The binder covers a surface of strands and loops on a DUF2283 domain-containing protein from Cyanophyceae. The patch is rich in acidic side chains, with a few hydrophobic ones and an arginine among them.

Target sequence: MNIEYDSDVDALYLRLAEGEIVESDSIEPNVVYDYAADDRVIGVELLRVSANLPGLAVRAFPFRSLEQQVEFMRFLEAIADTDLQAKLAFARQILQNQQALLQSA

Starting binder, an 83-residue minibinder: SLDLSALDLKNVPKAVLEPPKKFLALFDDYDSPESDREFYRAGALALRIFRKNGYTEQAKQFYKFYLESIEKREAKKAAKAAQ

Folding the sequences together gives this model.
Amino acid sequence: MNIEYDSDVDALYLRLAEGEIVESDSIEPNVVYDYAADDRVIGVELLRVSANLPGLAVRAFPFRSLEQQVEFMRFLEAIADTDLQAKLAFARQILQNQQALLQSA
Amino acid sequence: SLDLSALDLKNVPKAVLEPPKKFLALFDDYDSPESDREFYRAGALALRIFRKNGYTEQAKQFYKFYLESIEKREAKKAAKAAQ
Repeated sequence: MNIEYDSDVDALYLRLAEGEIVESDSIEPNVVYDYAADDRVIGVELLRVSANLPGLAVRAFPFRSLEQQVEFMRFLEAIADTDLQAKLAFARQILQNQQALLQSA
Repeated sequence: SLDLSALDLKNVPKAVLEPPKKFLALFDDYDSPESDREFYRAGALALRIFRKNGYTEQAKQFYKFYLESIEKREAKKAAKAAQ
């Protein structure tokens, strides 16, 4: 996954898959979904990232894999303040532990 | 109503100004969820167009304007609901 952050406007772009963007939609402020011709989401643009950081960490975006979700969480940890960073790291460890348990089943 | 007078747009091509103008045109249209979606989409895409075309200062100015416009629009919706 490619992650690009624009600190000038506090905007984060998540490139989930390769493809040409043919349509974009925003059902709520500060979130844009980019669609390919097959109606799958290939990109997500997030605005006001720093102010929304705790809520973004628990959002269900259309990640293609757990690896993409973990990569997003690690990025949020890197830009979070010290207190929030610890909480995000713990949440990520729980998610990764759940994946390990599912693989052992 | 809103306008773009606070932004420095003198060197911005007309094509780059179309998305911000669409955003303005939708400010007073808040009677449905579809109107809200169109407003949010128009604002976010206008910001993207400024950024992708290298108009960094206009992007910063528009971002502040975008956030203020959402607040003002929500306040107008709340005032109307209280009538």

The binder's second helix runs from the target's Ser24–Pro29 stretch to its Asp34, Glu45 and Asp6, while the third meets the target's Asp8, Val9, Asn30, Leu47 and Arg48. All structures and binding outcomes here come from computational prediction, not measurement. Every mutation is made in the binder, on the best design so far, called the parent.

## Mutant 1: Leu45, Lys60

Leucine 45, lying against target Ser24, goes to histidine, and lysine 60, against target Asp8, to phenylalanine. With both in place, the binder is predicted to fall far short of the parent. No reliable pose emerges. Removing a positive charge beside an aspartate may hurt, but the two effects cannot be separated.

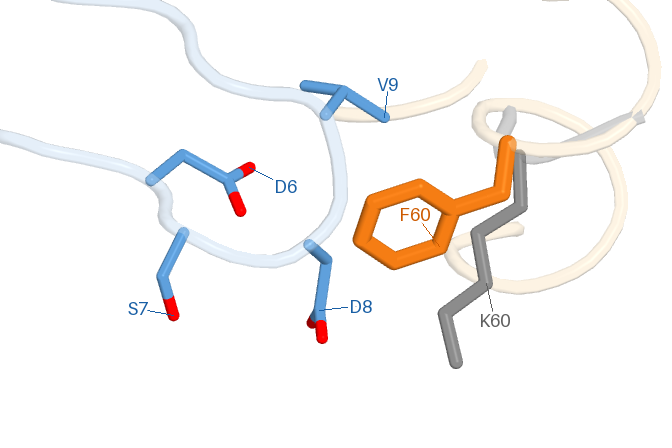
Lysine 60 to phenylalanine, overlaid on the parent's pose near target Asp8 and Val9, with the old side chain gray, the new one orange and target residues blue. In every panel, a dashed line is a polar contact in that particular model; the description keeps to bonds found in a majority of the models.

## Mutant 2: Arg41

Arginine 41, which rests on target Ser24, goes to lysine. Next to the parent, this mutant is predicted to bind better. Lys41 keeps the contact and adds a hydrogen bond to the Ser24 backbone. The smaller charged tip probably fits the strand more easily. This becomes the parent.

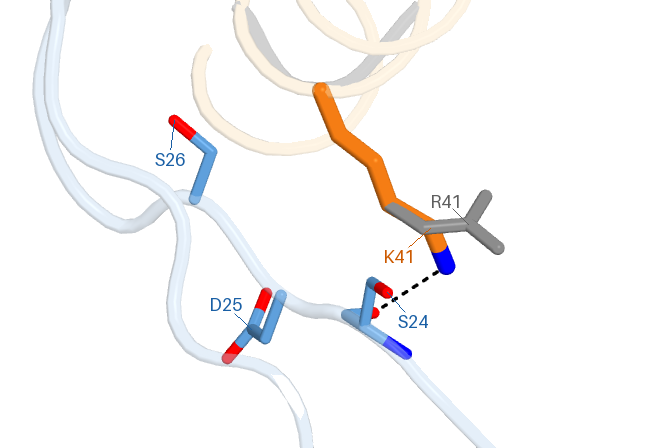
Arginine 41 to lysine, beside target Ser24, Asp25 and Ser26.

## Mutant 3: Leu45, Arg48, Tyr66

Leucine 45 goes to alanine, arginine 48 to alanine and tyrosine 66 to phenylalanine. On the target, the leucine touches Ser24, the arginine forms salt bridges with Asp34 and Glu45, and the tyrosine meets Leu47 and hydrogen-bonds to the Asn30 backbone. Together the mutations make for a far worse predicted binder. Its placement is uncertain, and the missing salt bridges are one plausible cause.

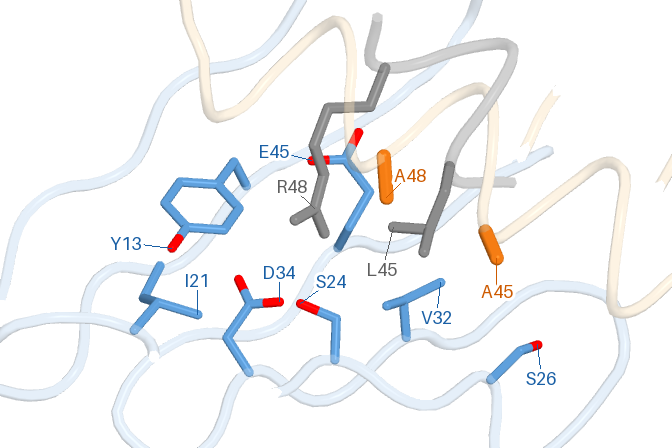
Arginine 48 and leucine 45 to alanine, near target Ser24, Asp34 and Glu45.

## Mutant 4: Lys60, Tyr66

Lysine 60, next to target Asp8, goes to alanine, and tyrosine 66, bonded to target Asn30, to phenylalanine. Predicted affinity turns out far lower, with no trustworthy pose. A charge and a hydroxyl disappear together, and either could matter.

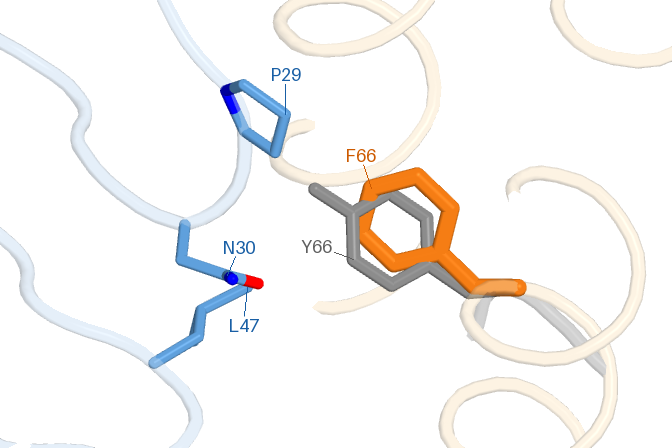
Tyrosine 66 to phenylalanine, overlaid on the parent's pose near target Pro29, Asn30 and Leu47.

## Mutant 5: Arg51

Arginine 51 goes to tryptophan. The arginine touches target Val9 and pairs with target Asp6 and Glu45. With this mutation, the modelled binder grips far worse. Trp51 spreads over the target's Glu4, Asp6, Val9, Ala11, Leu12 and Tyr13, but forms no salt bridge. Broader packing apparently cannot replace charge pairing here.

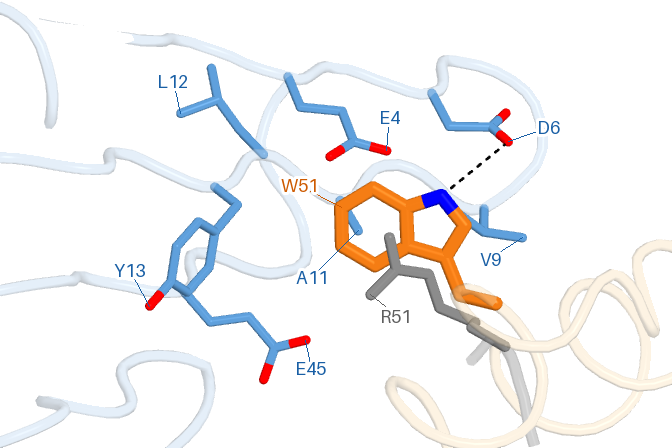
Arginine 51 to tryptophan, among target Asp6, Val9, Tyr13 and Glu45.

## Mutant 6: Arg37, Ala59

Arginine 37, on target Ser26 and Ile27, goes to phenylalanine, and alanine 59, grazing target Val9, to tyrosine. With these in place, the binder is expected to underperform the parent by a wide margin. Phe37 covers target Ile27 through Pro29, and Tyr59 meets target Val9 and hydrogen-bonds to Glu45. However, binder Lys41 loses its backbone bond and Arg51 its packing on target Asp6, so the added bulk may displace useful contacts.

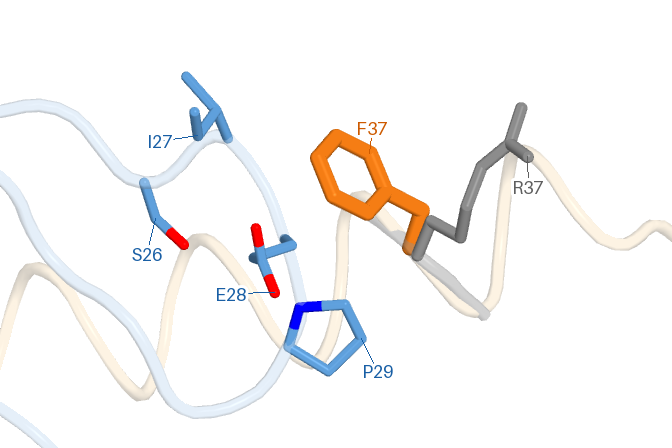
Arginine 37 to phenylalanine near target Ile27, Glu28 and Pro29, with the parent overlaid on the new pose.

## Mutant 7: Arg48, Leu67

Arginine 48, paired with target Asp34 and Glu45, goes to glutamine, and leucine 67, against the target's own Arg48, to isoleucine. Compared with the parent, the mutant binds far worse in the prediction, and its pose is unresolved. Neutral glutamine cannot form salt bridges, a likely cost, though the isoleucine may contribute.

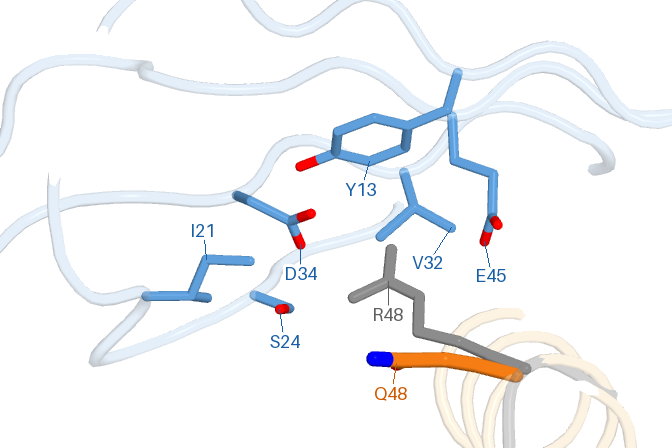
Arginine 48 to glutamine, overlaid on the parent's pose near target Asp34 and Glu45.

## Mutant 8: Leu67, Ile70

Leucine 67, on target Arg48, goes to valine, and isoleucine 70, just brushing target Pro29, to glutamate. The pair makes for a better predicted binder. Val67 still touches target Arg48, while Glu70 forms a salt bridge with it and a hydrogen bond to target Asn30. Binder Glu71 now pairs with that arginine too. These polar contacts seem to outweigh those lost at binder Tyr40, Leu45 and Tyr66. Both mutations carry forward.

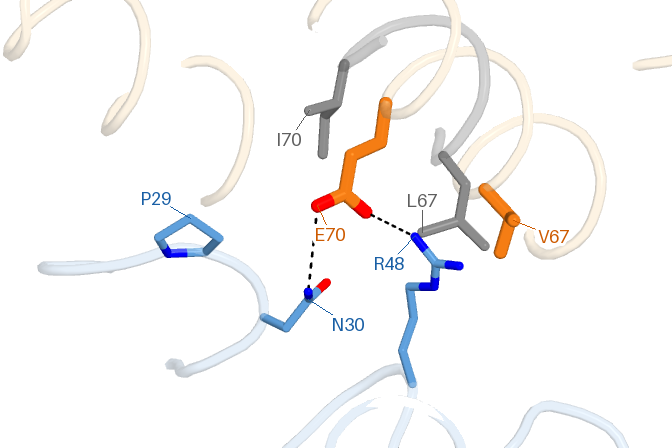
Isoleucine 70 to glutamate and leucine 67 to valine, beside target Pro29, Asn30 and Arg48.

## Mutant 9: Arg48, Glu71

Arginine 48, bridging target Asp34 and Glu45, goes to lysine, and glutamate 71, paired with target Arg48, to threonine. Computed affinity comes out far lower. Lys48 reaches only Asp34, and Thr71 hardly meets the target arginine. A salt bridge is lost at each site, which probably accounts for the drop.

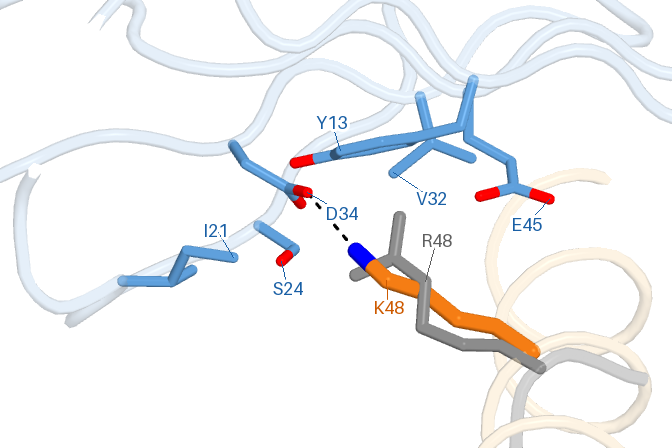
Arginine 48 to lysine, near target Asp34 and Glu45.

## Mutant 10: Tyr63, Glu70

Tyrosine 63, against target Val9, Asp10 and Arg48, goes to tryptophan, and glutamate 70, bonded to target Asn30 and Arg48, to aspartate. With these, the binder is predicted to hold the target far less well. Both new residues keep the same partners, while binder Lys41 trades away its bond to target Ser24 and binder Arg48 gains one. The contacts do not explain so large a decline.

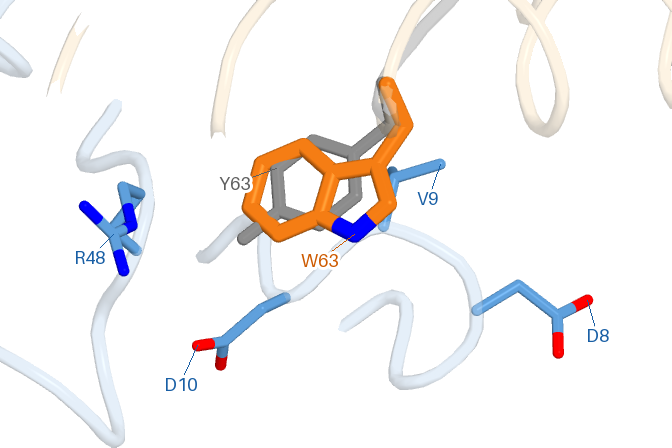
Tyrosine 63 to tryptophan, beside target Val9, Asp10 and Arg48.

## Mutant 11: Asp3, Phe23, Glu71

Aspartate 3 goes to serine, phenylalanine 23 to leucine and glutamate 71 to aspartate. Only the glutamate has a steady partner, target Arg48. With all three in place, the binder appears to underperform the parent in the prediction. Asp71 keeps the salt bridge, and packing shifts along the second helix, where Arg37 leaves target Ile27. The cause is unclear and could lie in the binder's own fold.

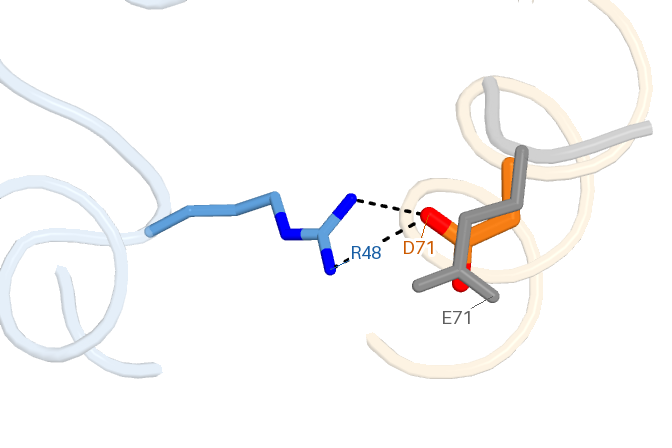
Glutamate 71 to aspartate, beside target Arg48.

## Mutant 12: Lys41, Arg51, Tyr66

Lysine 41 goes to tryptophan, arginine 51 to glutamate and tyrosine 66 to threonine. Their respective target partners are Ser24 and Asp25; Asp6 and Glu45; and Asn30, Leu47 and Arg48. Next to the parent, predicted binding is far worse. No dependable pose is found. Glu51 would face two like charges, a plausible problem among three drastic changes.

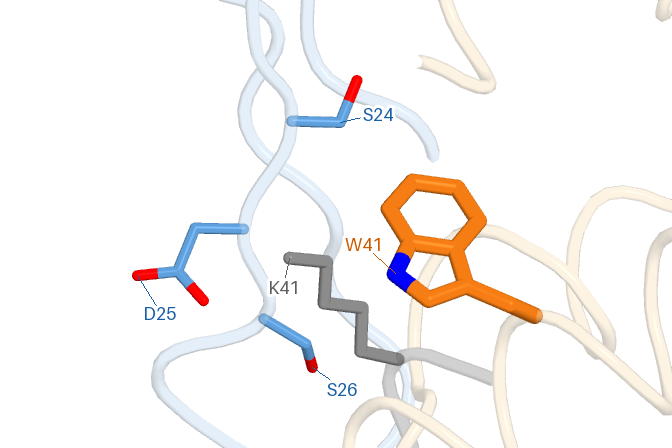
Lysine 41 to tryptophan, overlaid on the parent's pose near target Ser24, Asp25 and Ser26.

## Mutant 13: Tyr30, Arg37, Ile49

Tyrosine 30 goes to phenylalanine, arginine 37 to tyrosine and isoleucine 49 to lysine. Only the arginine steadily touches the target, at Ser26 and Ile27. The set makes for a better binder in the prediction. Tyr37 lies on target Ile27, binder Tyr40 gains target Ile27 and Glu28, and binder Leu45 returns to target Ser24. Snugger packing may be the reason, though no single mutation can be credited. All three enter the parent.

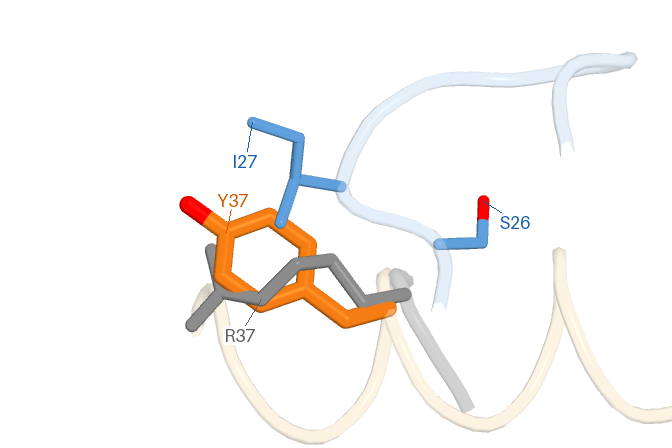
Arginine 37 to tyrosine, beside target Ser26 and Ile27.

## Mutant 14: Val12, Glu70

Valine 12, with no lasting target contact, goes to asparagine, and glutamate 70, bonded to target Asn30 and Arg48, back to isoleucine. Predicted affinity turns out far lower. Ile70 only rests on target Pro29. Losing both polar bonds is the likely cost, in line with mutant 8, although Asn12 may also matter.

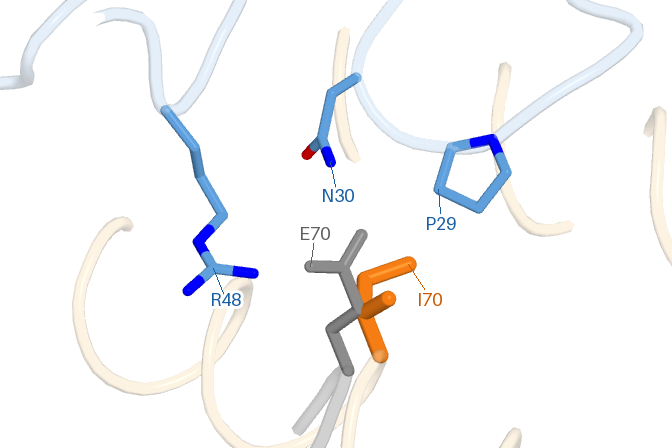
Glutamate 70 to isoleucine, near target Pro29, Asn30 and Arg48.

## Mutant 15: Leu45

Leucine 45, against target Ser24, goes to glutamine. With this mutation, the modelled grip is worse. Gln45 scarcely reaches the serine, and binder Tyr40 slips off target Ile27. Leucine's nonpolar bulk seems to seat this helix better, which also fits the mutants carrying histidine or alanine here.

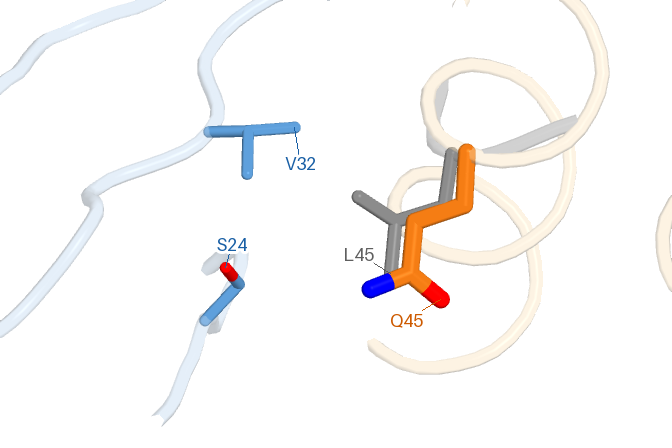
Leucine 45 to glutamine, near target Ser24 and Val32.

## Mutant 16: Leu47

Leucine 47, touching target Val9 and Leu47, goes to isoleucine. With it in place, the binder is expected to trail the parent. Ile47 keeps the valine but misses the target's leucine, and binder Tyr40 and Tyr66 also lose packing. Branching nearer the backbone probably suits this hydrophobic spot less well.

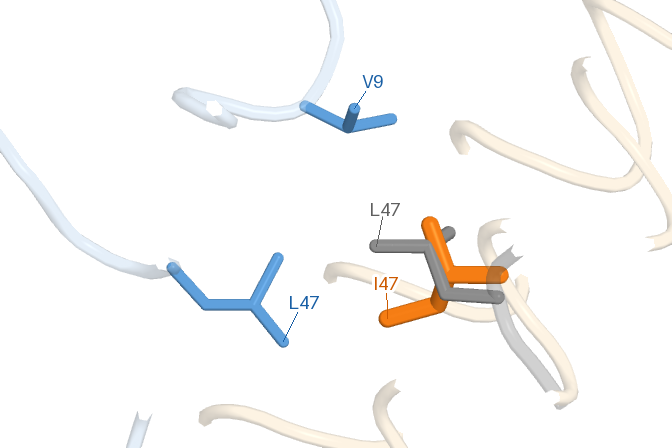
Leucine 47 to isoleucine, beside target Val9 and Leu47.

## Mutant 17: Tyr40, Lys41, Lys52

Tyrosine 40, covering target Ile27 through Pro29, goes to phenylalanine. Lysine 41, now paired with target Asp25, goes to serine, and lysine 52, without a steady partner, to leucine. Relative to the parent, this mutant is predicted to bind far worse. On the target, Phe40 retains only Pro29, Ser41 touches Ser26, and Leu52 finds Ile21. The salt bridges from binder positions 41 and 71 vanish, and the new packing seems not to compensate.

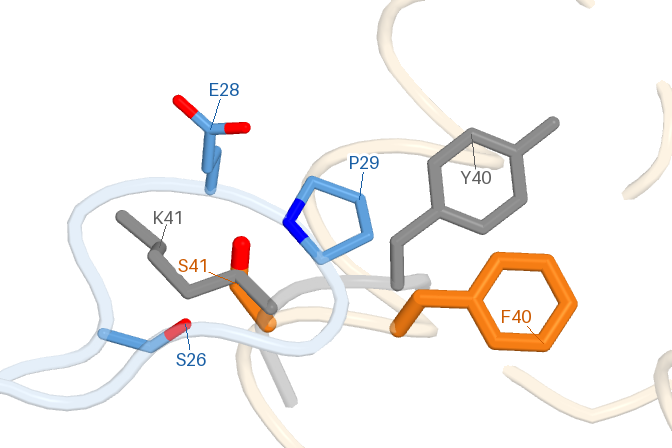
Lysine 41 to serine and tyrosine 40 to phenylalanine near target Ser26, Glu28 and Pro29, with the parent overlaid on the new pose.

## Mutant 18: Arg51

Arginine 51, paired with target Asp6 and Glu45, goes to tyrosine. The mutation makes for a far worse predicted binder, whose pose cannot be fixed with confidence. Taken with the tryptophan and glutamate mutants, this suggests the site needs a positive charge.

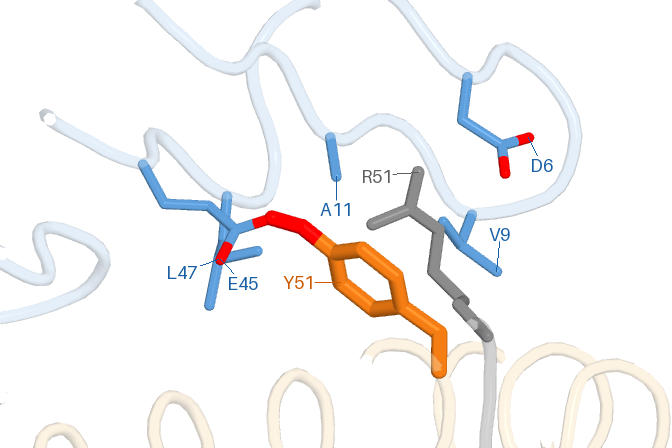
Arginine 51 to tyrosine, near target Asp6, Val9 and Glu45.

## The final design

The best design is mutant 13, which also carries the mutations of mutants 2 and 8. It is predicted to bind far better than the starting binder, with a confidently modelled interface.

Final sequence: SLDLSALDLKNVPKAVLEPPKKFLALFDDFDSPESDYEFYKAGALALRKFRKNGYTEQAKQFYKFYVESEEKREAKKAAKAAQ

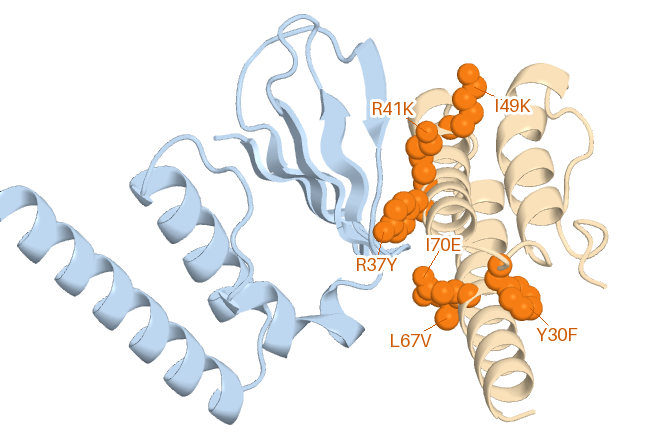
The final complex, with the target pale blue, the binder pale orange and side chains that differ from the start as orange spheres.

The predictions favor a binder that complements the target's charges. Arginines at binder positions 48 and 51 pair with target Asp34, Glu45 and Asp6, and lysines at 41 and 60 with target Asp25 and Asp8. Glutamates at 70 and 71 answer the target's Arg48, with Glu70 also bonding to target Asn30.

Around these charges, the predictions favor close packing: tyrosines at binder 37 and 40 over target Ile27 through Pro29, leucine at 45 on target Ser24, leucine at 47 on target Val9 and Leu47, and Tyr63, Tyr66 and Val67 around target Arg48.

The clearest things to avoid are aromatic rings at binder 51, glutamine at 45 and isoleucine at 47, each tested alone. Replacing binder Arg48, Lys60 or Tyr66, or shortening either glutamate, also looks unfavorable, though that evidence comes only from combined mutations.